Side-chain swaps in a nanobody against EthD

The target is the ethyl tert-butyl ether degradation protein EthD from Stenotrophomonas chelatiphaga.

Target sequence: MLVSYAGRLGDRFDREYYMTRHIPMVEEAWMPLGLQSTDVLFSANGDQEIAAVCLCKFKTEGAMHAALSAPETVAIMSDIERFTDIAPTRRILAGP

Starting nanobody, numbered sequentially rather than by an antibody scheme: QVQLVESGGGSVQAGGSLRLSCAASGVISGIISMGWFRQAPGKQREFVAAIGSRGGATYYADSVKGRFTITRDNAKNTMYLQMDSLKPEDTAVYYCNALAFSEDTLFDNYWGQGTQVTVSS

A model of the two together, with the target as the first chain:
């Protein structure tokens, strides 16, 4: 699952909070449900449409759906406002 | 397309109990999780409890564990929050929340209008 925060230089996105607080929260909640890794990238120079992306790799598609439907996900989603005003989007991707 | 209506708020003395209800209506088939948040005057909205639509799994904020119980009646599309051993610190407006799947965003968020809970010492 690819999570994207569309935005530009000047849009609020607290990278330090995201990496040190939000991502650890996501890992704590979703690793027991089959999350394997989180790979985060930020916009390199700020003139692009993307402020941040996170590639969330799950063991199976079933594990991904279980995590998205878990009650812990309510808390994860409520934490977004602490680091950004950008609404995240998602894409479901398959590996090779 | 989802409407949430809270009820059951009111005033109680410390140590008392209240039961909040949240009735969901509209296009509810896409709801995957529901929860309660609260906001005290001058504070940020904080998470209280959540329940998944499948399996009934629950999750609580540390400040309410052992005192609050979230349940769901799927036949009535209604979520409940049983609040026991209430403290003055629990005084807040309580908001119902629902997460639904969306094609354009990670989730669509739906919020109720809130119900006041006041706990006097």
């Amino acid at each position: 699952m690819l999570v994207s925060y569309a935005g530009r230089l000047g849009d609020r996105f607290d990278r330090e909070y995201y990496m040190t607080r939000h991502i650890p929260m996501v890992e704590e909640a979703w690793m027991p449900l089959g999350l394997q890794s989180t790979d985060v990238l930020f916009s390199a120079n700020g003139d692009q449409e993307i402020a941040a992306v996170c590639l969330c790799k799950f063991k199976t598609e079933g594990a991904m759906h279980a995590a998205l439907s878990a009650p812990e996900t309510v808390a994860i989603m409520s934490d977004i406002e602490r680091f950004t005003d950008i609404a995240p989007t998602r894409r479901i991707l398959a590996g090779p | 397309q989802v409407q949430l209506v809270e009820s059951g708020g009111g005033s109680v003395q410390a140590g008392g109990s209240l039961r909040l209800s949240c009735a969901a209506s509209g296009v509810i088939s896409g709801i995957i999780s529901m929860g309660w948040f609260r906001q005290a005057p001058g504070k940020q909205r904080e998470f209280v409890a959540a329940i998944g639509s499948r399996g009934g799994a629950t999750y609580y904020a540390d400040s309410v564990k052992g005192r609050f119980t979230i349940t769901r009646d799927n036949a009535k599309n209604t979520m409940y929050l049983q609040m026991d051993s209430l403290k003055p610190e629990d005084t807040a407006v309580y908001y119902c929340n629902a997460l639904a799947f969306s094609e354009d965003t990670l989730f669509d968020n739906y919020w109720g209008q809130g119900t006041q809970v006041t706990v006097s010492s």

All structures and binding effects here are model predictions, and none should be taken as an experimental finding.

S33F/F101Y/S102K/F107W in the binder, compared with the starting design, produces much looser predicted binding. Originally, binder S33 hydrogen bonds to the backbone of target S69 and A70, while F101 and F107 both rest against target L68. Phenylalanine cannot make serine's side-chain bonds, and every swap adds bulk, so crowding is plausible, but the variant has no reliable pose to inspect. The starting design remains the template, the best so far.

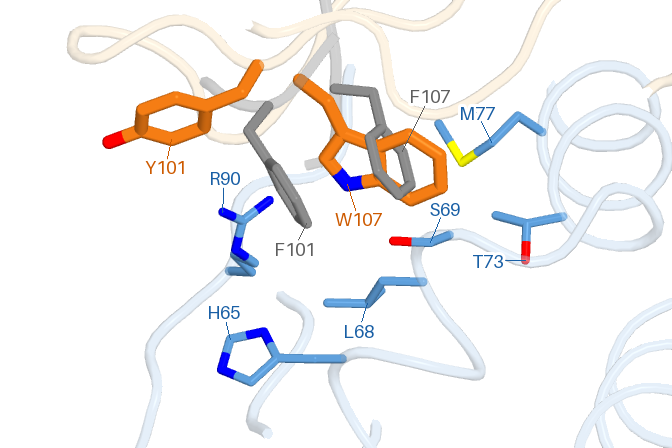
Binder swaps F107W and F101Y are overlaid on the earlier pose near target L68, M77 and R90, with old side chains gray, new ones orange and target residues blue. In every panel, a dashed line is a polar contact in that particular model; a bond that most other predictions lack is treated as absent in the text.

Honestly, the I32T/F101I mutant looks like a large improvement in predicted binding. In CDR1, T32 keeps isoleucine's contact with target S69 and offers a hydroxyl that may suit this polar spot. In CDR3, I101 only grazes target R90, where phenylalanine lay against both L68 and R90, and binder L106 loses a backbone hydrogen bond to R90. These contacts do not explain the gain. Both swaps enter the template.

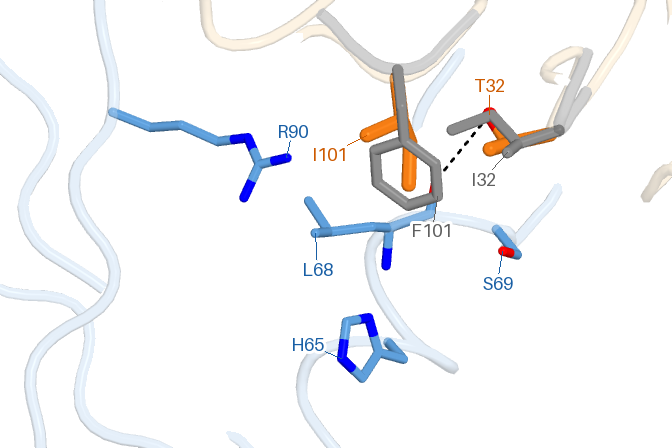
Binder swaps I32T and F101I appear beside target L68, S69 and R90.

One would expect A50F/G52I/D104Q, compared with the template, to bind far more weakly. In the template, CDR2 residue A50 fits against target P71 and V74, G52 skims target S69 and P71, and CDR3 residue D104 brushes target T89. No dependable pose emerges for the variant. Large side chains at 50 and 52 may leave too little room for the target's helix. The template stands.

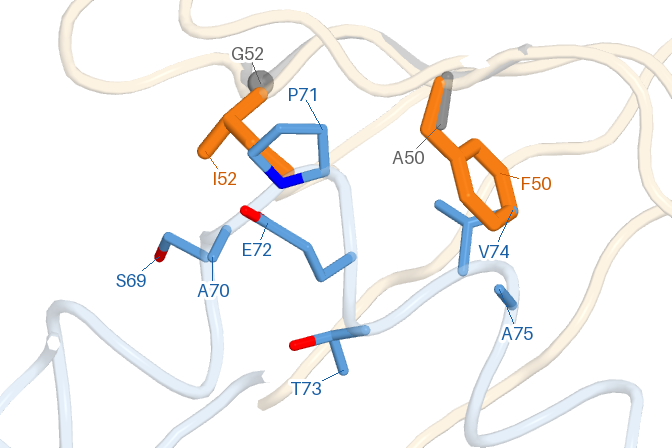
Binder swaps A50F and G52I are overlaid on the earlier pose along target S69 to A75.

As a variant of the template, G35V/A57Y/Y59N/L99I is predicted to be a much weaker binder, and is dropped. Binder G35 and L99 lie by target V74, A57 meets target P71, and Y59 covers target P71, E72 and A75. The swaps enlarge two small residues, remove a broad ring and move a branch point toward the backbone. Any could spoil the fit, and the variant's placement is too uncertain to say which.

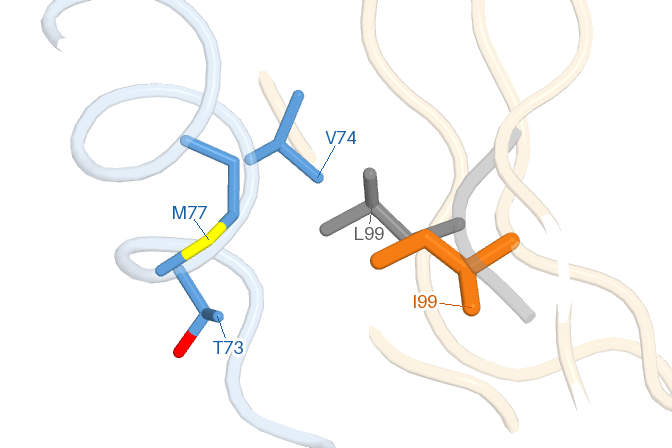
Binder swap L99I is overlaid on the earlier pose by target T73, V74 and M77.

Basically, S33A/L106Y/F107L pushes predicted binding sharply downward. Alanine removes the binder hydroxyl that bonds to the backbone of target S69 and A70. The other swaps reshape a hydrophobic CDR3 pair: L106 touches target M1, M77, P88 and R90, and F107 touches target L68, T73 and M77. The variant cannot be placed with confidence, the three effects cannot be separated, and the template is kept.

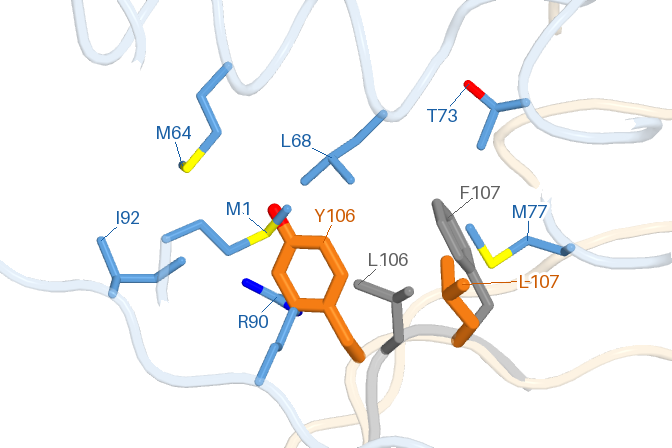
Binder swaps L106Y and F107L are overlaid on the earlier pose among target M1, L68, M77 and R90.

With S102Q/D104Y/T105W, the modelled binder holds the target far less firmly. Binder W105 gains contact with target R90 and I92, and Y104 grazes R90, but the pose shifts. Q102 loses serine's backbone hydrogen bond to R90, and binder L106 loses target M1, M77 and its backbone pairing with P88. The added aromatic surface seems a poor trade for the loop's seating, and the template stays.

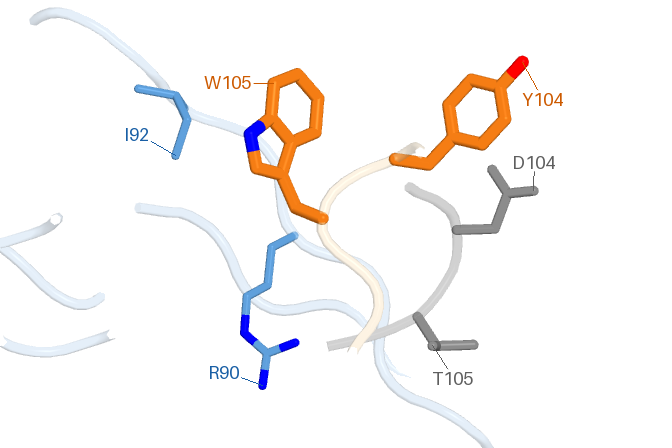
Binder swaps T105W and D104Y appear by target R90 and I92, with the old binder overlaid on the new pose.

A57L/I101W/D104Q/L106W, set against the template, produces much looser computed binding and is discarded. Binder L57 still meets target P71, while W101 and Q104 make no lasting contact. W106 reaches target M1, L68, R90 and I92 but gives up leucine's contact with M77 and backbone pairing with P88. The large rings may keep CDR3 from lying along the target.

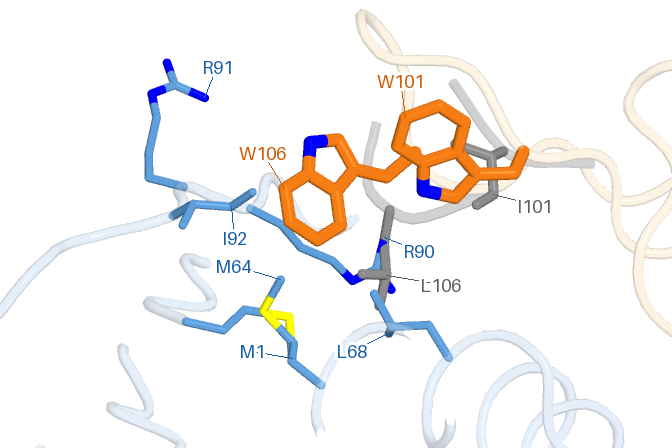
Binder swaps L106W and I101W appear near target M1, L68, R90 and I92, with the old binder overlaid on the new pose.

The G52S/L99N/T105D mutant looks like an improvement in the predictions, and becomes the template. Binder S52 gains a hydrogen bond to the backbone of target S69, while S33 loses its bonds to S69 and A70. N99 touches target T73, V74 and M77 more lightly than leucine did. D105 pairs backbone to backbone with target I92, and CDR3 rearranges: I101 meets target I92, L106 meets R91, and F107 takes over M1. A better-seated loop may outweigh the lost hydrophobic contact, though no swap can be credited alone.

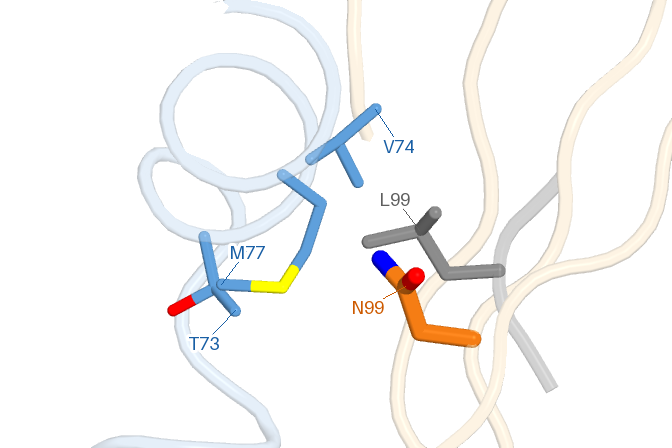
Binder swap L99N appears beside target T73, V74 and M77.

One would expect T32L/M34V/T58Y to bind much more weakly than this new template, which is retained. Binder T32 now hydrogen bonds to the backbone of target L68, while M34 and T58 only skim target V74 and P71, respectively. Leucine lacks threonine's hydroxyl, a possible cost, but the variant yields no trustworthy pose to confirm it.

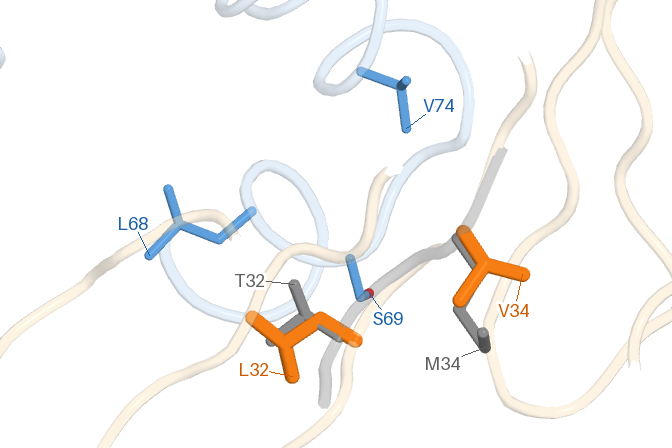
Binder swaps T32L and M34V appear with target L68, S69 and V74.

N97Q/D105I/L106M is modelled as a far weaker binder than the template, and is set aside. Binder Q97 grazes target M77 as well as V74, I105 keeps the backbone pairing with target I92, and M106 extends leucine's contact from target R91 to T89 and R90. The contacts leave the drop unexplained, although the lost negative charge near the target's arginines could matter.

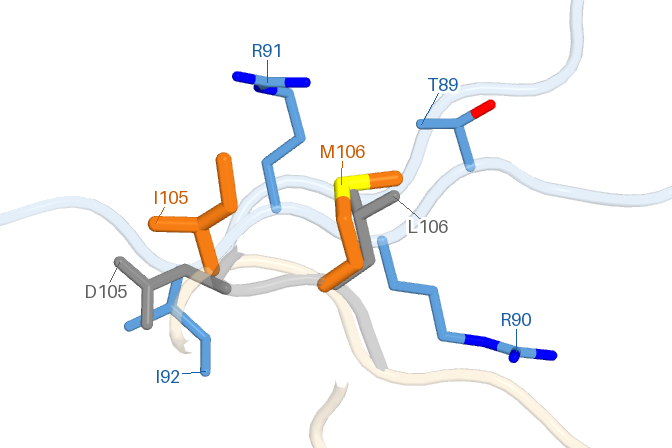
Binder swaps L106M and D105I appear along target T89 to I92.

Basically, S33L/L106W/D108S/N109L sends predicted binding steeply downward. In the template, S33 sits near target L68, S69, A70 and V74, L106 leans on target R91, and D108 and N109 brush target R90. The variant finds no convincing pose. Added bulk at 33 and 106, or the removal of an acid near R90, could be responsible. None of these swaps is kept.

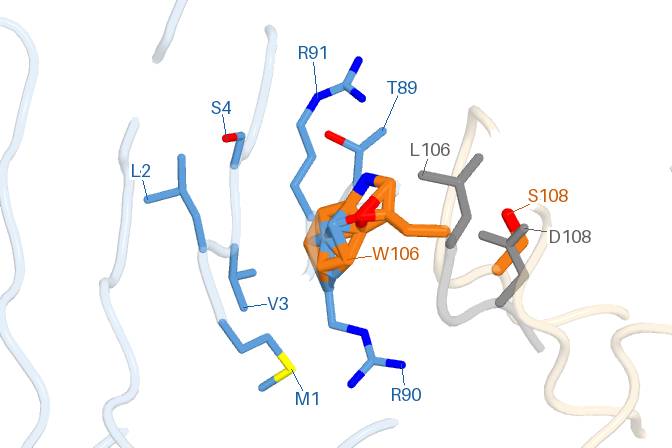
Binder swaps L106W and D108S appear near target M1, R90 and R91.

With T32S/I51L, the binder is predicted to hold the target less firmly, so the template stays. Binder S32 preserves both the hydrogen bond to target L68 and the contact with S69, and L51 grazes target P71 as isoleucine did. Unchanged contacts cannot explain the decline. Both swaps remove beta branching, which might affect how the binder holds its shape.

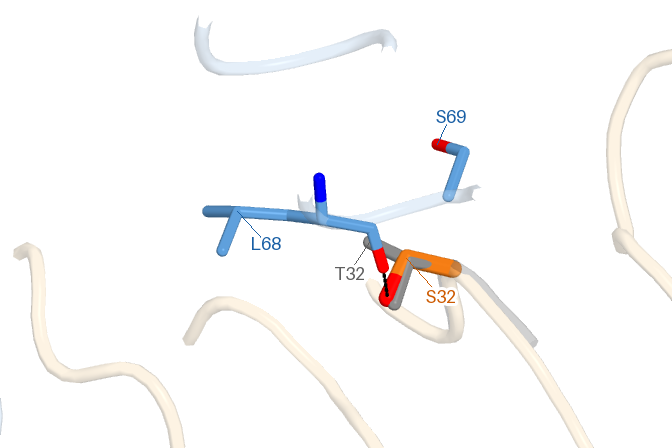
Binder swap T32S appears beside target L68 and S69.

R54H/T58F/Y59F/D105I produces far looser predicted binding than the template, which stands. Binder H54 loses arginine's contact with target S69, while F58 and F59 keep their predecessors' contacts around target P71. I105 lies against target R90 and I92 but no longer pairs with the I92 backbone. Elsewhere, binder T32 and S52 lose their hydrogen bonds and I101 leaves target I92, suggesting a loosening across all three loops.

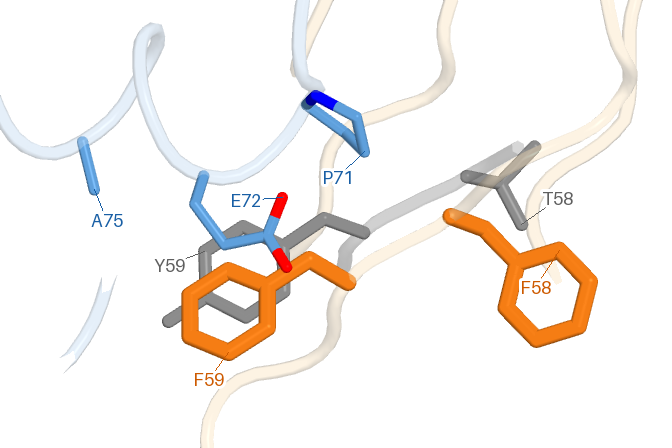
Binder swaps Y59F and T58F appear by target P71, E72 and A75.

Honestly, the R54A/F107L mutant looks like a long step backward in the model, and is dropped. Binder A54 does not reach target S69. L107 keeps target M77 and R90 but loses the ring's contacts with M1, L68 and T73, along with backbone pairing to R90. Binder T32, S52 and I101 also lose their holds, although D105 now leans on target I92. Leucine may be too small to span this hydrophobic patch.

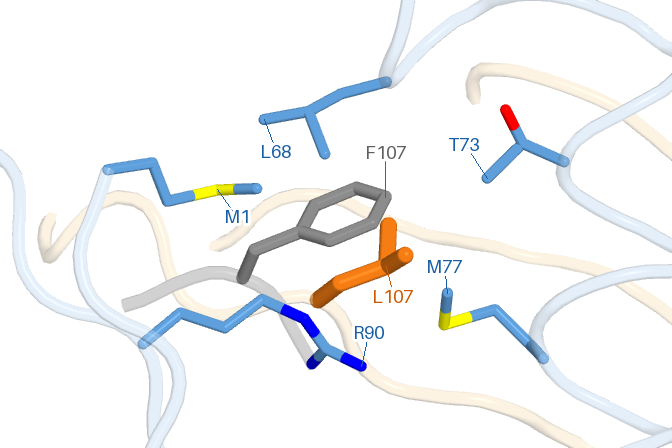
Binder swap F107L appears among target M1, L68, T73, M77 and R90.

One would expect G35T/I51F/D105I to bind far more weakly than the template, which again stays. Binder G35 and I51 lightly touch target V74 and P71, respectively, and D105 pairs with the backbone of target I92. The variant's position is unresolved. Both enlargements tried at 35 accompany such uncertainty, hinting at limited room, though neither is tested alone.

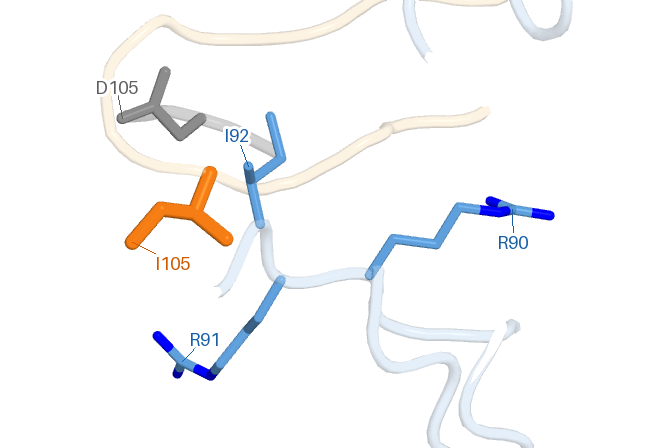
Binder swap D105I appears beside target R90, R91 and I92.

As a variant of the template, R54P/A57S/F107L is a much weaker binder by prediction, and is not adopted. Binder P54 loses target S69, whereas S57 keeps alanine's contact with target P71. L107 again retains only target M77 and R90, now without hydrogen bonds, and binder T32, S52 and I101 again lose their holds. The pattern resembles R54A/F107L, but both designs also replace R54, so the cause remains ambiguous.

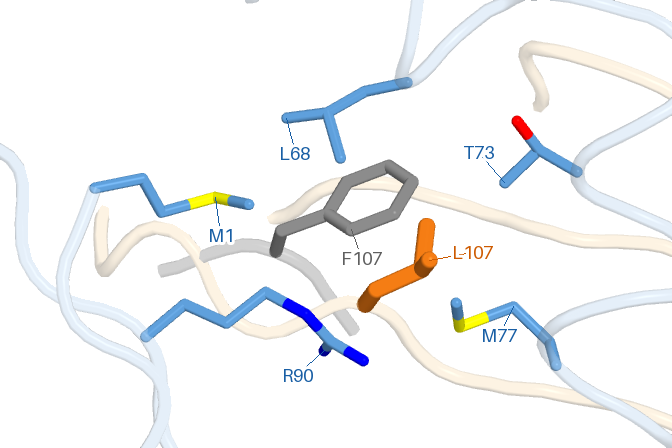
Binder swap F107L is shown with target M1, L68, T73, M77 and R90.

N99L/D105N/F107L/N109P pushes computed binding far downward, leaving the template in place. Binder L99 restores close contact with target T73, V74 and M77, N105 keeps the pairing with target I92, and P109 still grazes target R90. L107 holds only R90, and framework residues Q44 and R45 let go of target R82. Since binder R54 is intact here, the missing ring at 107 becomes a stronger suspect.

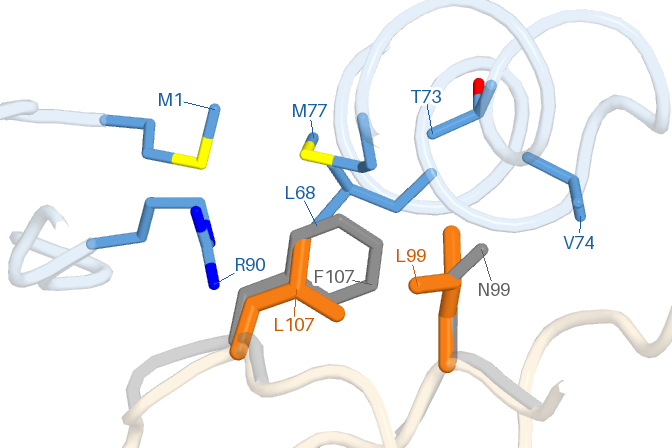
Binder swaps F107L and N99L appear near target L68, V74, M77 and R90.

With T32S/R54A/N97Y, the binder is expected to hold the target much less firmly, and the template is kept. Binder Y97 gains closer contact with target V74, but A54 loses target S69 and S32 loses the bond to target L68. Binder S52 loses its bond too, and I101 and D105 leave target I92. Serine kept the L68 bond in T32S/I51L, so its loss here probably depends on the accompanying swaps.

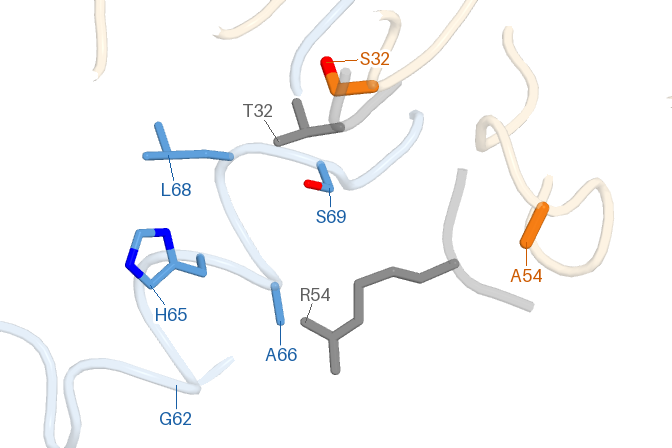
Binder swaps T32S and R54A appear near target H65, L68 and S69.

S33A/R54T/A57S/N109D, compared with the template, produces tighter predicted binding and is carried forward. Binder A33 stays lightly against the target's helix, S57 still meets target P71, and T54 and S52 give up their holds on target S69. D109 now touches target M77, N99 settles against target V74, and binder D108 forms a salt bridge with target R90. That charge pairing may contribute, though no swap is isolated. Evidently S33A, A57S and the loss of R54, all seen in poorer designs, can be tolerated.

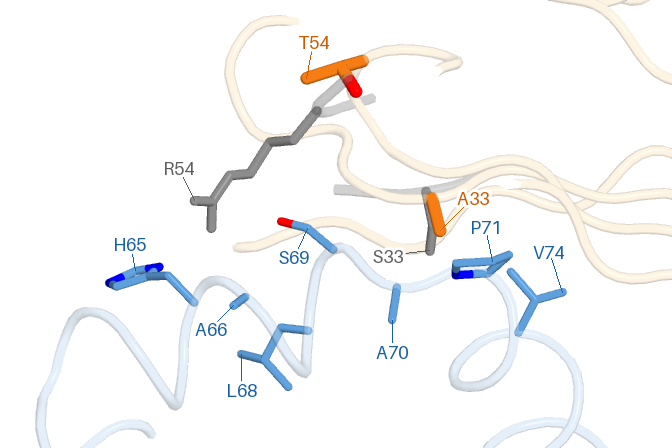
Binder swaps S33A and R54T appear along target H65 to V74.

This design is the best overall, with a confidently modelled interface and far stronger predicted binding than the start. It carries I32T/S33A/G52S/R54T/A57S/L99N/F101I/T105D/N109D.

Final sequence: QVQLVESGGGSVQAGGSLRLSCAASGVISGITAMGWFRQAPGKQREFVAAISSTGGSTYYADSVKGRFTITRDNAKNTMYLQMDSLKPEDTAVYYCNANAISEDDLFDDYWGQGTQVTVSS

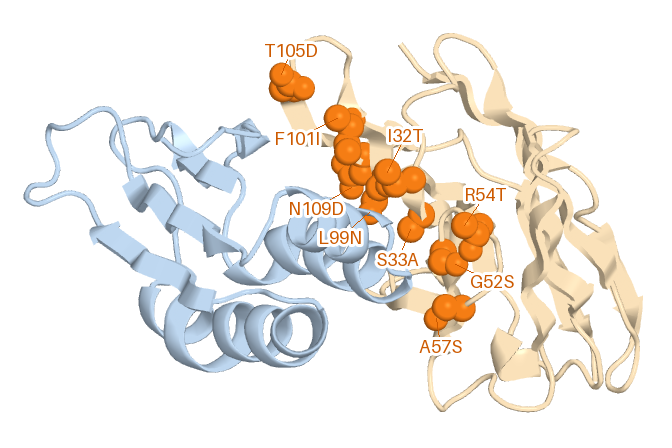
The final complex shows the target in pale blue, the binder in pale orange and side chains that differ from the start as orange spheres.

The predictions favor a binder that covers the target's helical surface from L68 to R82 and runs CDR3 along target R90 to I92. Binder F107 appears central, spanning target M1, L68, T73 and M77 and bonding through its backbone to R90. Around it, the favored residues are aliphatic I101 against target L68 and I92, L106 against R91, D105 pairing with the I92 backbone, acidic D108 opposite R90, and polar N99 and D109 by M77.

Near target L68 and S69, the predictions favor small hydroxyl-bearing residues, with binder T32 and S53 supplying hydrogen bonds. Compact A50 and S57 and aromatic Y59 surround target P71. The framework contributes as well: F37 and F47 cover target V74, A75 and S78, Q44 and R45 meet target R82, and R45 forms a salt bridge with target E81.

The predictions disfavor bulk at binder 33, 35, 50, 52 and 57, large rings at 101 and 104 to 106, isoleucine at 105, and leucine or tryptophan at 107. Because every design combines swaps, these are trends across designs rather than isolated effects.